# Side-chain requirements of a minibinder against SAP18

The surface covered by the binder combined an exposed β-strand edge, one face of the neighbouring helix and an extended stretch near the N-terminus. It belonged to SAP18, a metazoan histone deacetylase complex subunit.

Target sequence: MQTCPLLLRVFTTNNGRHHRMDEFARGNVPSSELQIYTWMDATLKELTSLVKEVYPEARKKGTHFNFAIVFPDLKRPGYRVKEIGSTMSGRKGTEDSMTLQSQKFQIGDYLDIAITPPNRAPPPSGRMRPY

Starting minibinder, 94 residues: QSSSSYHHRFLVGPPVEVGGKQYRKLYLYIKGKLVELGIFQPIEQKDVMTIKDLEEILKKAKEQLKTAEGEEKELLKEAIKILKLMIKKAKKAQ

Predicted starting complex, target first:
Amino acid sequence: MQTCPLLLRVFTTNNGRHHRMDEFARGNVPSSELQIYTWMDATLKELTSLVKEVYPEARKKGTHFNFAIVFPDLKRPGYRVKEIGSTMSGRKGTEDSMTLQSQKFQIGDYLDIAITPPNRAPPPSGRMRPY
Amino acid sequence: QSSSSYHHRFLVGPPVEVGGKQYRKLYLYIKGKLVELGIFQPIEQKDVMTIKDLEEILKKAKEQLKTAEGEEKELLKEAIKILKLMIKKAKKAQ
Repeated sequence: MQTCPLLLRVFTTNNGRHHRMDEFARGNVPSSELQIYTWMDATLKELTSLVKEVYPEARKKGTHFNFAIVFPDLKRPGYRVKEIGSTMSGRKGTEDSMTLQSQKFQIGDYLDIAITPPNRAPPPSGRMRPY
Repeated sequence: QSSSSYHHRFLVGPPVEVGGKQYRKLYLYIKGKLVELGIFQPIEQKDVMTIKDLEEILKKAKEQLKTAEGEEKELLKEAIKILKLMIKKAKKAQ
């Protein structure tokens, strides 16, 4: 268990799609950055709650949050994305208790959150969706 | 026995200018609310807060408490308790 908080760099979209990996190229990051100091046992539910405090519109029941880790590609310049799980405002989900530690998040990785408003379906993904 | 929950998170705000220098405000997320801690963060991010960083945050929170009122005062009292616990656990784990 980490005893001091670590920096978590979080990026959000509001269209249900993750940022393109070229937005992280050449030392750049997307403009939607949130900087959070937290511990590796932070859960998706807890991170969702904090995001909703920053973006009150995301509190609407049925808002979907798709979490992905953005990390350096070891074989070539650039970043890769790994979708890890999802949450939904106003509904308990099976992935709410998932932690960053369980998904092997590392210092220097980014967290990308694709937010889908309640009036549209989230884009398809390669993961089983709990909602 | 200590609390089983470490659900308190820091949020770093956007840059603000004070005295010709740029700073970022620090907030502590407590009980569904962001409590402003009256503390600047360097423009450059640290990957990990240190015990010294936490102690500086605590010092500033105690100063802020002297002028706080109402719900802000109660949240700030809770923030101070949480910061003290964070520091105690971090020192014990050295």

The binder's first strand paired with target Gln35 and Tyr37, its sheet reached the target helix between Glu46 and Val54, and a long loop ran beside target Pro5 and Leu7. All structures and binding outcomes described here were predicted by a model, and none came from an assay. Each mutant was built on and compared with the template, the best design up to that point, and its replacements were carried forward only if it improved on that design.

## The paired strands and their surroundings

R9F/L11T, in the first strand, weakened the modelled interaction. Binder Arg9 had formed a hydrogen bond with target Thr38 and a salt bridge with Glu46, whereas phenylalanine only lay against target Ile36 and Leu50. Binder position 11 traded contact with target Val54 for a hydrogen bond to the Gln35 backbone. A wholly nonpolar ring may have suited the partly polar site at position 9 poorly, although neither replacement was tested alone.

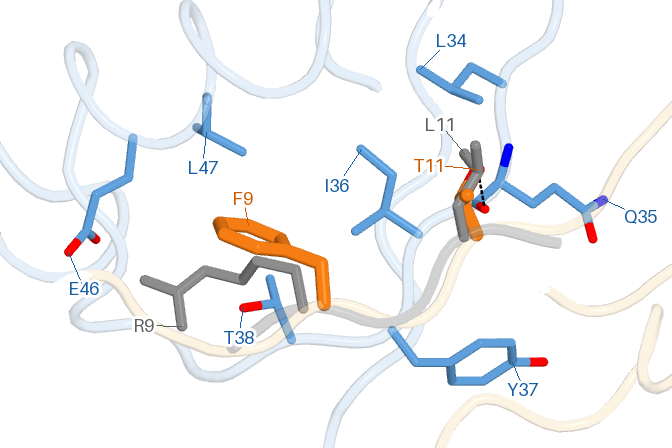
R9F/L11T near target Gln35, Ile36, Thr38 and Glu46, with old side chains in gray, new ones in orange and target residues in blue. Here and below, any dashes link polar atoms that lie close in one sampled model; the text counts only contacts that most of the models share.

With F10M/L11V, the modelled interaction became much weaker. Methionine preserved the backbone pairing of binder Phe10 but lost its packing against target Pro5 and Tyr37, while valine touched target Leu50 in place of Val54. Proline and tyrosine offer good surfaces for an aromatic ring, which a flexible chain probably covered less well.

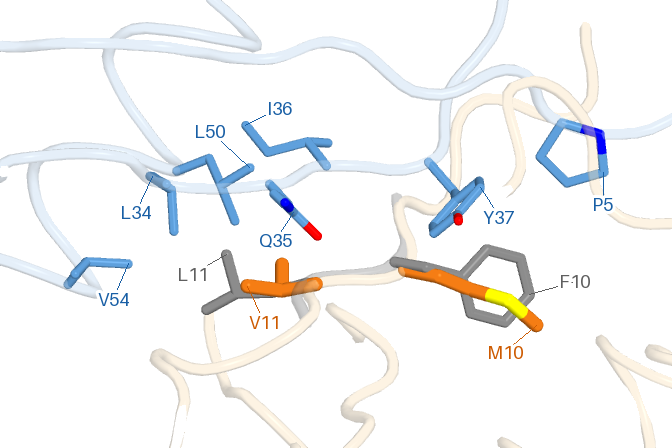
F10M/L11V among target Pro5, Tyr37, Leu50 and Val54.

The long-loop mutant K46N/D47G gave a far weaker modelled interaction. The backbone hydrogen bond from binder position 46 to target Tyr37 disappeared. Glycine still paired with target Leu7 but lacked the aspartate's contact with Ile107, and it may also have loosened the loop.

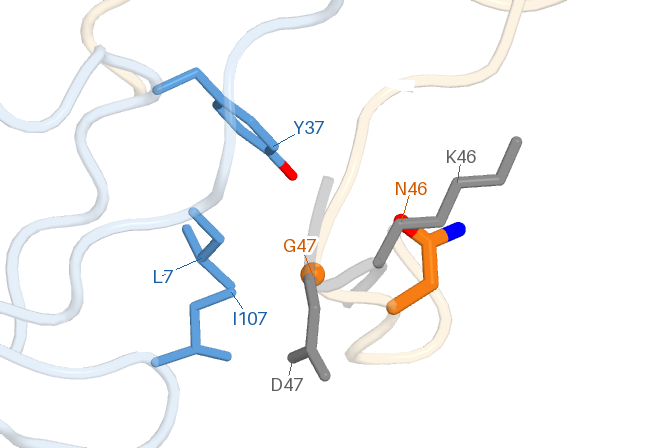
K46N/D47G beside target Leu7, Tyr37 and Ile107.

Y27F/I39F, in the third and fourth strands, left the modelled interaction essentially unchanged. Neither position made a persistent contact with SAP18 before or after replacement, and the template was retained.

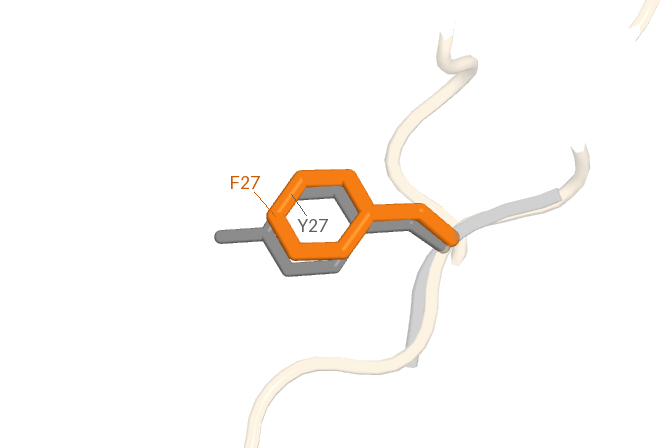
Y27F, with no target residue near enough to be drawn.

H7Y/V12Q greatly weakened the modelled interaction. Binder His7, just before the first strand, had hydrogen-bonded to target Glu46, and binder Val12 had paired with target Gln35 while resting on Tyr37. The mutant could not be placed reliably, so the fate of these contacts was unknown.

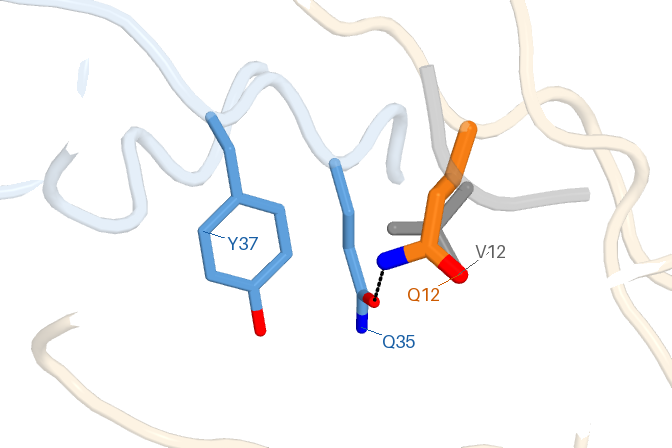
V12Q with target Gln35 and Tyr37.

## The target's N-terminal stretch and the interface rim

For K33A/A93I, the modelled interaction was much weaker. In the fourth strand, binder Lys33 had only grazed target Glu53, and isoleucine in the second helix touched target Thr3 as alanine had. Binder Tyr29 also lost its packing against target Glu53, but these small differences hardly explained so large an effect.

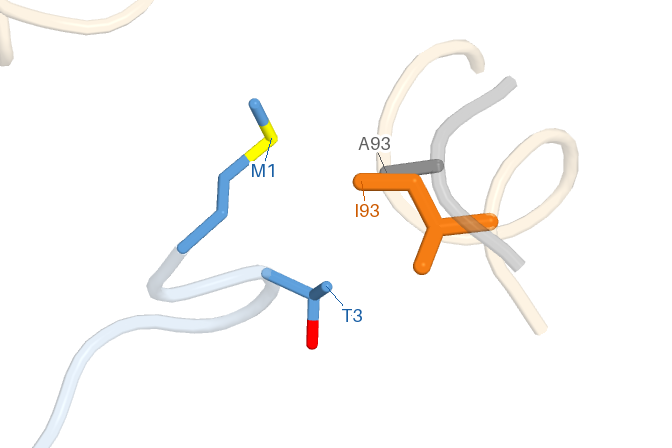
A93I near target Met1 and Thr3.

R24E/A90R produced a far weaker modelled interaction, with no dependable binding geometry. Binder Arg24, in the third strand, had scarcely reached target Gln35, while Ala90 of the second helix had sat against target Thr3. Charge reversal at the former or crowding at the latter could have been responsible.

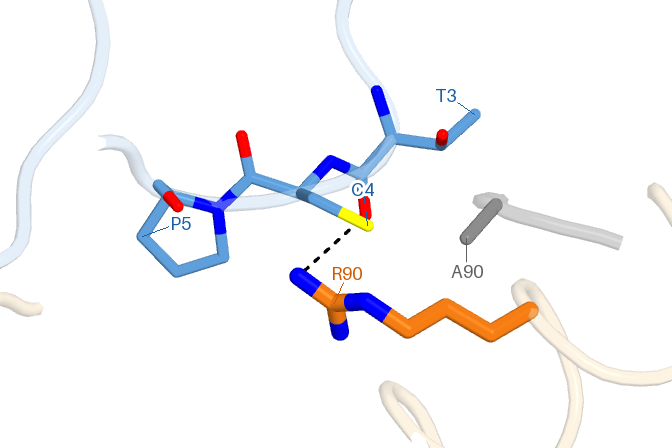
A90R beside target Thr3, Cys4 and Pro5.

After D47R/L54F, the modelled interaction weakened sharply. Binder Asp47 had engaged target Leu7 and Ile107, and Leu54 of the first helix had lightly touched target Cys4 and Pro5. Both new side chains were bulkier, but the predicted arrangement was too uncertain to show whether they fitted.

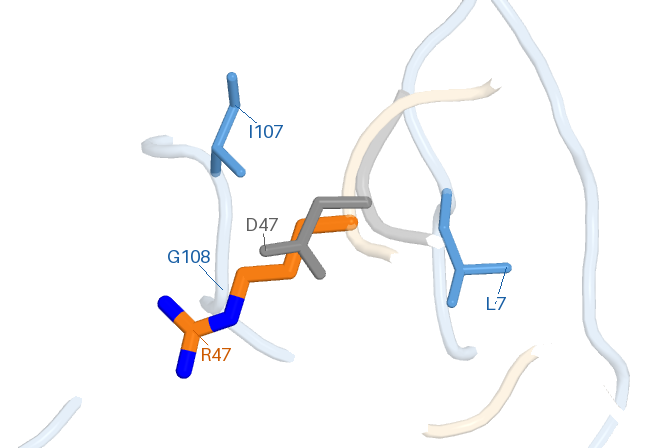
D47R near target Leu7, Ile107 and Gly108.

## Around target Tyr37 and Trp39

F10Y/G32A made the modelled interaction weaker. The binder shifted: its Tyr10 paired with target Gln35 as well as Tyr37, and the ring left target Pro5 and Tyr37 for Val54. Binder Val12 lost its backbone pairing and Arg9 its salt bridge, while loop position 32 no longer brushed target Glu53. The added hydroxyl may have been hard to accommodate, although replacing a loop glycine could also have disturbed the sheet.

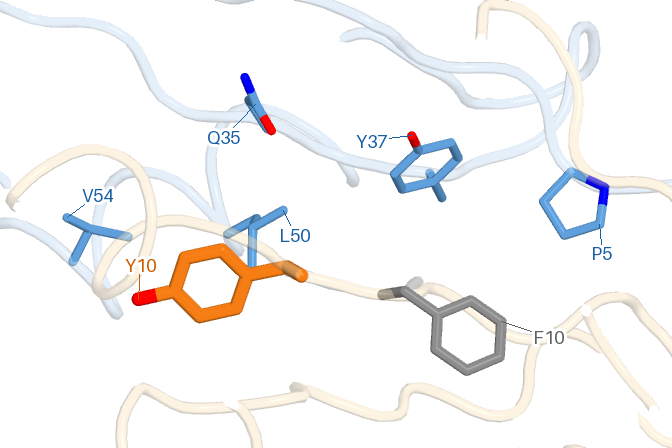
F10Y among target Pro5, Gln35, Tyr37 and Val54.

The loop replacements H8W/T50I left the modelled interaction much weaker. Tryptophan turned a marginal contact with target Trp39 into packing, while binder position 50 remained barely within reach of target Cys4. Elsewhere, binder Tyr29 and Ala93 stopped packing against target Ser49 and Thr3, respectively. Added aromatic contact was evidently no guarantee of improvement.

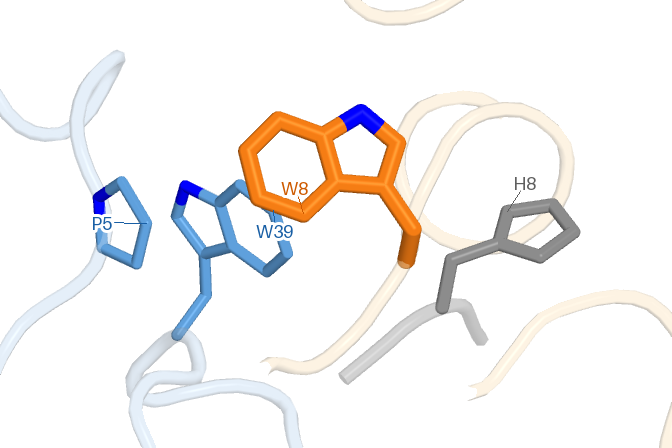
H8W with target Pro5 and Trp39.

R24K/G32Q severely weakened the modelled interaction, and the binder's placement became uncertain. The original residues had made only glancing contacts with target Gln35 and Glu53, which did not account for the result. Since both mutants at binder Gly32 fared poorly, that loop may have relied on glycine's backbone freedom.

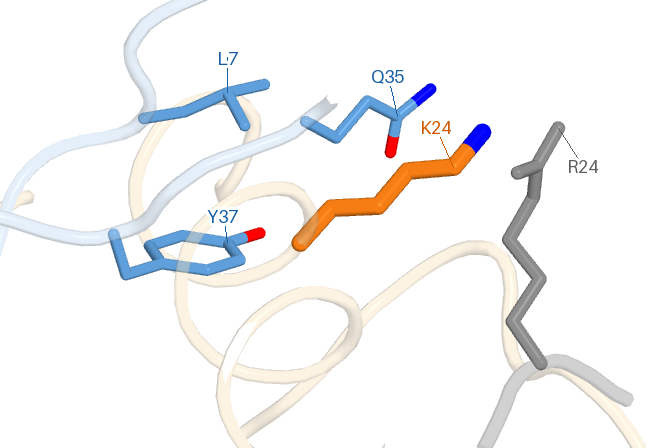
R24K, superimposed on the template's pose, near target Leu7, Gln35 and Tyr37.

With K46W/M49F, the modelled interaction was far weaker. Binder Lys46 had bonded through its backbone to target Tyr37, and binder Met49 had paired with target Pro5 while packing against both Pro5 and Tyr37. No reliable complex emerged, possibly because two rigid rings overfilled this part of the interface.

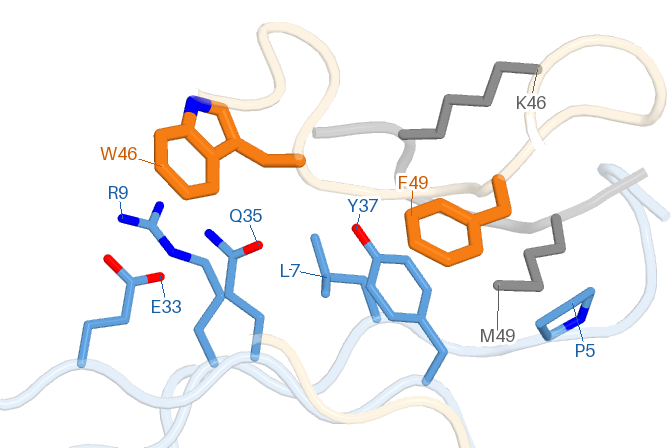
K46W/M49F near target Pro5, Leu7, Gln35 and Tyr37.

Y6R/P42H strengthened the modelled interaction, and this mutant became the template. In the binder's N-terminal loop, Tyr6 had merely skimmed target Met1 and Trp39. Arginine lay against target Trp39, formed a salt bridge with Asp41 and hydrogen-bonded to the Gln2 backbone, as suits a long cationic side chain beside aromatic and acidic residues. Binder loop position 42 had no lasting target contact in either form, so Arg6 was the likelier contributor, though it was not isolated.

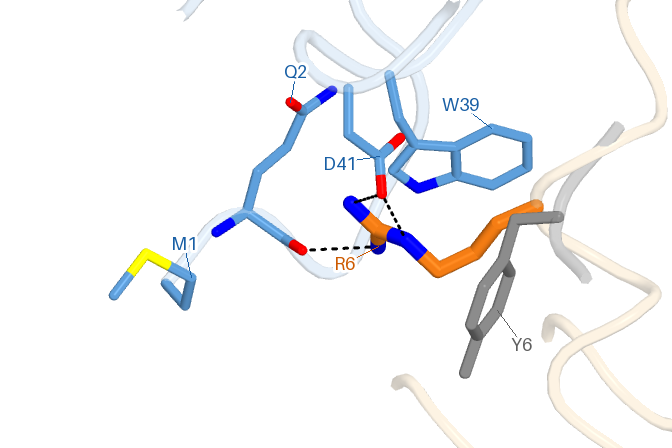
Y6R beside target Met1, Gln2, Trp39 and Asp41.

## The Cys4–Leu7 segment and the binder's loops

On the Y6R/P42H template, L54E/A93S made the modelled interaction much weaker. Binder Leu54 now packed against target Pro5, which glutamate hardly reached, whereas serine kept the alanine's contact with target Thr3. Binder Val48 also parted from target Cys4. A charge beside this nonpolar patch was plausibly unfavourable.

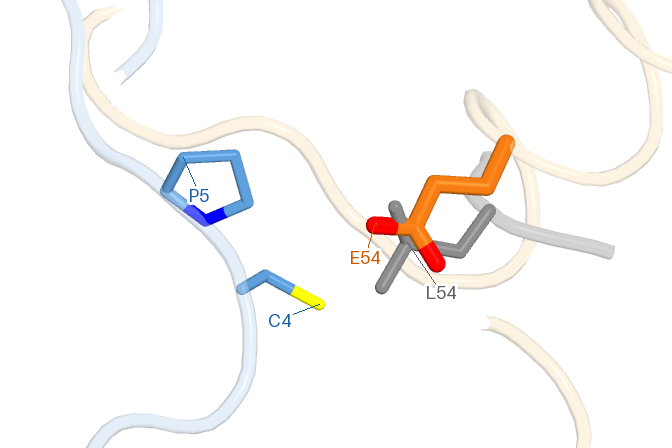
L54E next to target Cys4 and Pro5.

H7G/H8Y yielded a weaker modelled interaction. Glycine removed the hydrogen bond from binder His7 to target Glu46, while tyrosine settled against target Trp39, which binder His8 had only grazed. As with tryptophan, a larger ring at position 8 coincided with binder Ala93 leaving target Thr3.

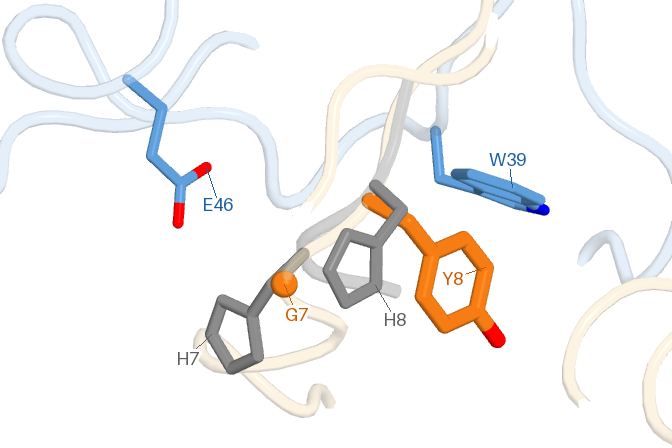
H7G/H8Y with target Trp39 and Glu46.

In the R6W/M49E mutant, the modelled interaction weakened greatly, and no orientation was predicted with confidence. Tryptophan could not reproduce the salt bridge from binder Arg6 to target Asp41, and glutamate introduced a charge where methionine had covered target Pro5 and Tyr37. Either change might have sufficed.

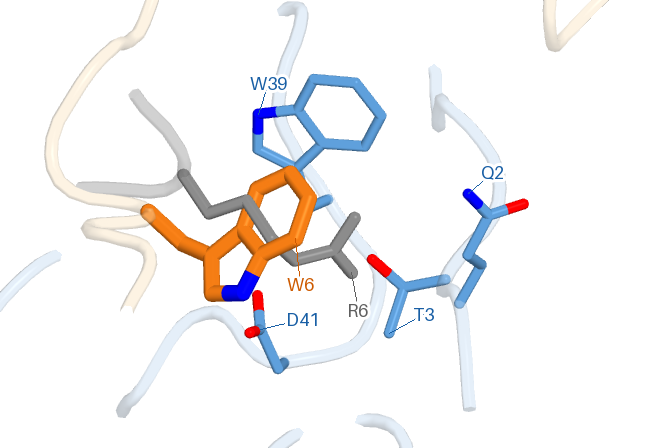
R6W near target Gln2, Thr3, Trp39 and Asp41.

K46L/D47Q weakened the modelled interaction. Both backbone links, to target Tyr37 and Leu7, survived, and leucine added packing against Tyr37. However, glutamine lost the aspartate's contact with target Ile107, and binder Leu11 left target Val54. The intact backbone bonds may explain why the loss was milder than with K46N/D47G.

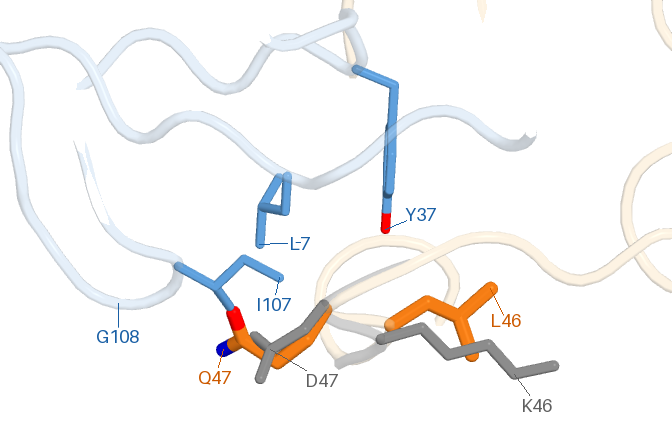
K46L/D47Q beside target Leu7, Tyr37 and Ile107.

S5D/V48T led to a far weaker modelled interaction. Binder position 5 lost a faint contact with target Trp39. Threonine retained the valine's contact with target Leu6 but not Cys4, and binder Leu54 ceased packing against target Pro5. Because threonine resembles valine in shape, its polarity was a possible cause, as was the new charge at position 5.

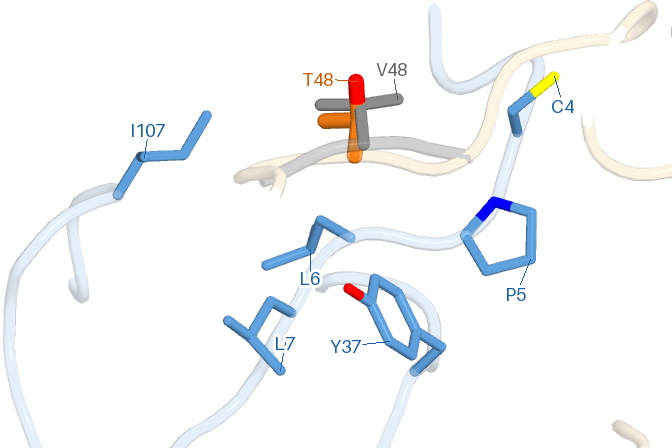
V48T among target Cys4, Pro5, Leu6 and Leu7.

## Target Thr38 and the helix face

With R9H/Y29F, the modelled interaction became much stronger, and both replacements were kept. In the template, binder Arg9 had contacted target Ile36 and Thr38 and formed a salt bridge with Glu46. Histidine instead hydrogen-bonded to target Thr38 and packed against Thr38 and Leu50, while binder His7 gained packing against target Trp39, Asp41 and Glu46. In the third strand, binder Phe29 gave up the tyrosine's hydrogen bond to the target Ser49 backbone but still covered Ser49, Leu50 and Glu53. A compact polar ring at position 9 may have made room for His7, although the two replacements could not be credited separately.

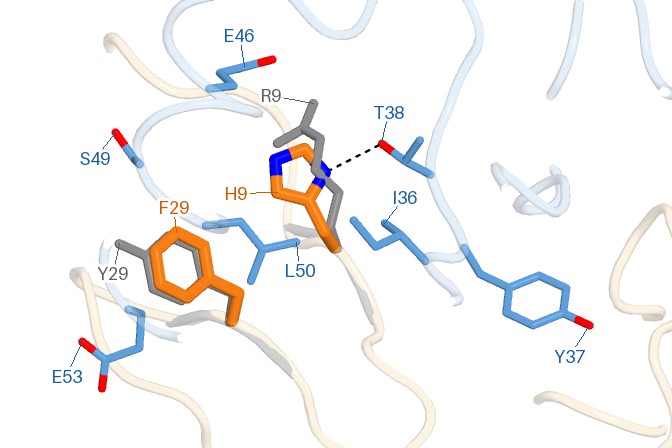
R9H/Y29F near target Thr38, Glu46, Ser49, Leu50 and Glu53.

## The interface as a whole

The best design overall carried Y6R/R9H/Y29F/P42H, and its confidently modelled interaction was much stronger than that of the starting design.

Final sequence: QSSSSRHHHFLVGPPVEVGGKQYRKLYLFIKGKLVELGIFQHIEQKDVMTIKDLEEILKKAKEQLKTAEGEEKELLKEAIKILKLMIKKAKKAQ

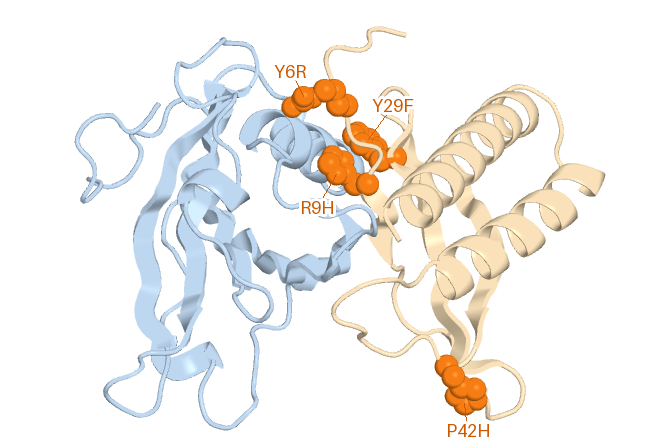
The final complex, with SAP18 in pale blue, the binder in pale orange and the side chains that differ from the start as orange spheres.

The predictions favoured a binder anchored by backbone pairing, with its Phe10 and Val12 along target Tyr37 and Gln35, and its Asp47 and Met49 along target Leu7 and Pro5. Around target Cys4, Pro5 and Tyr37, they preferred nonpolar side chains, supplied by binder Phe10, Val48, Met49 and Leu54. Towards the target helix, they favoured a compact hydrogen-bonding residue at binder position 9 and an aromatic ring at 29. Near target Trp39, Asp41 and Glu46, the preferred binder residues were Arg6 and His7, although in the final complex His7 held the Asp41 contact and Arg6 made only a backbone hydrogen bond to target Glu46.

Because replacements came in pairs, the cautions remained inferences. The predictions argued against polar or charged side chains at binder positions 48, 49 and 54, larger rings at position 8, and replacement of His7, Phe10, Gly32 or Asp47.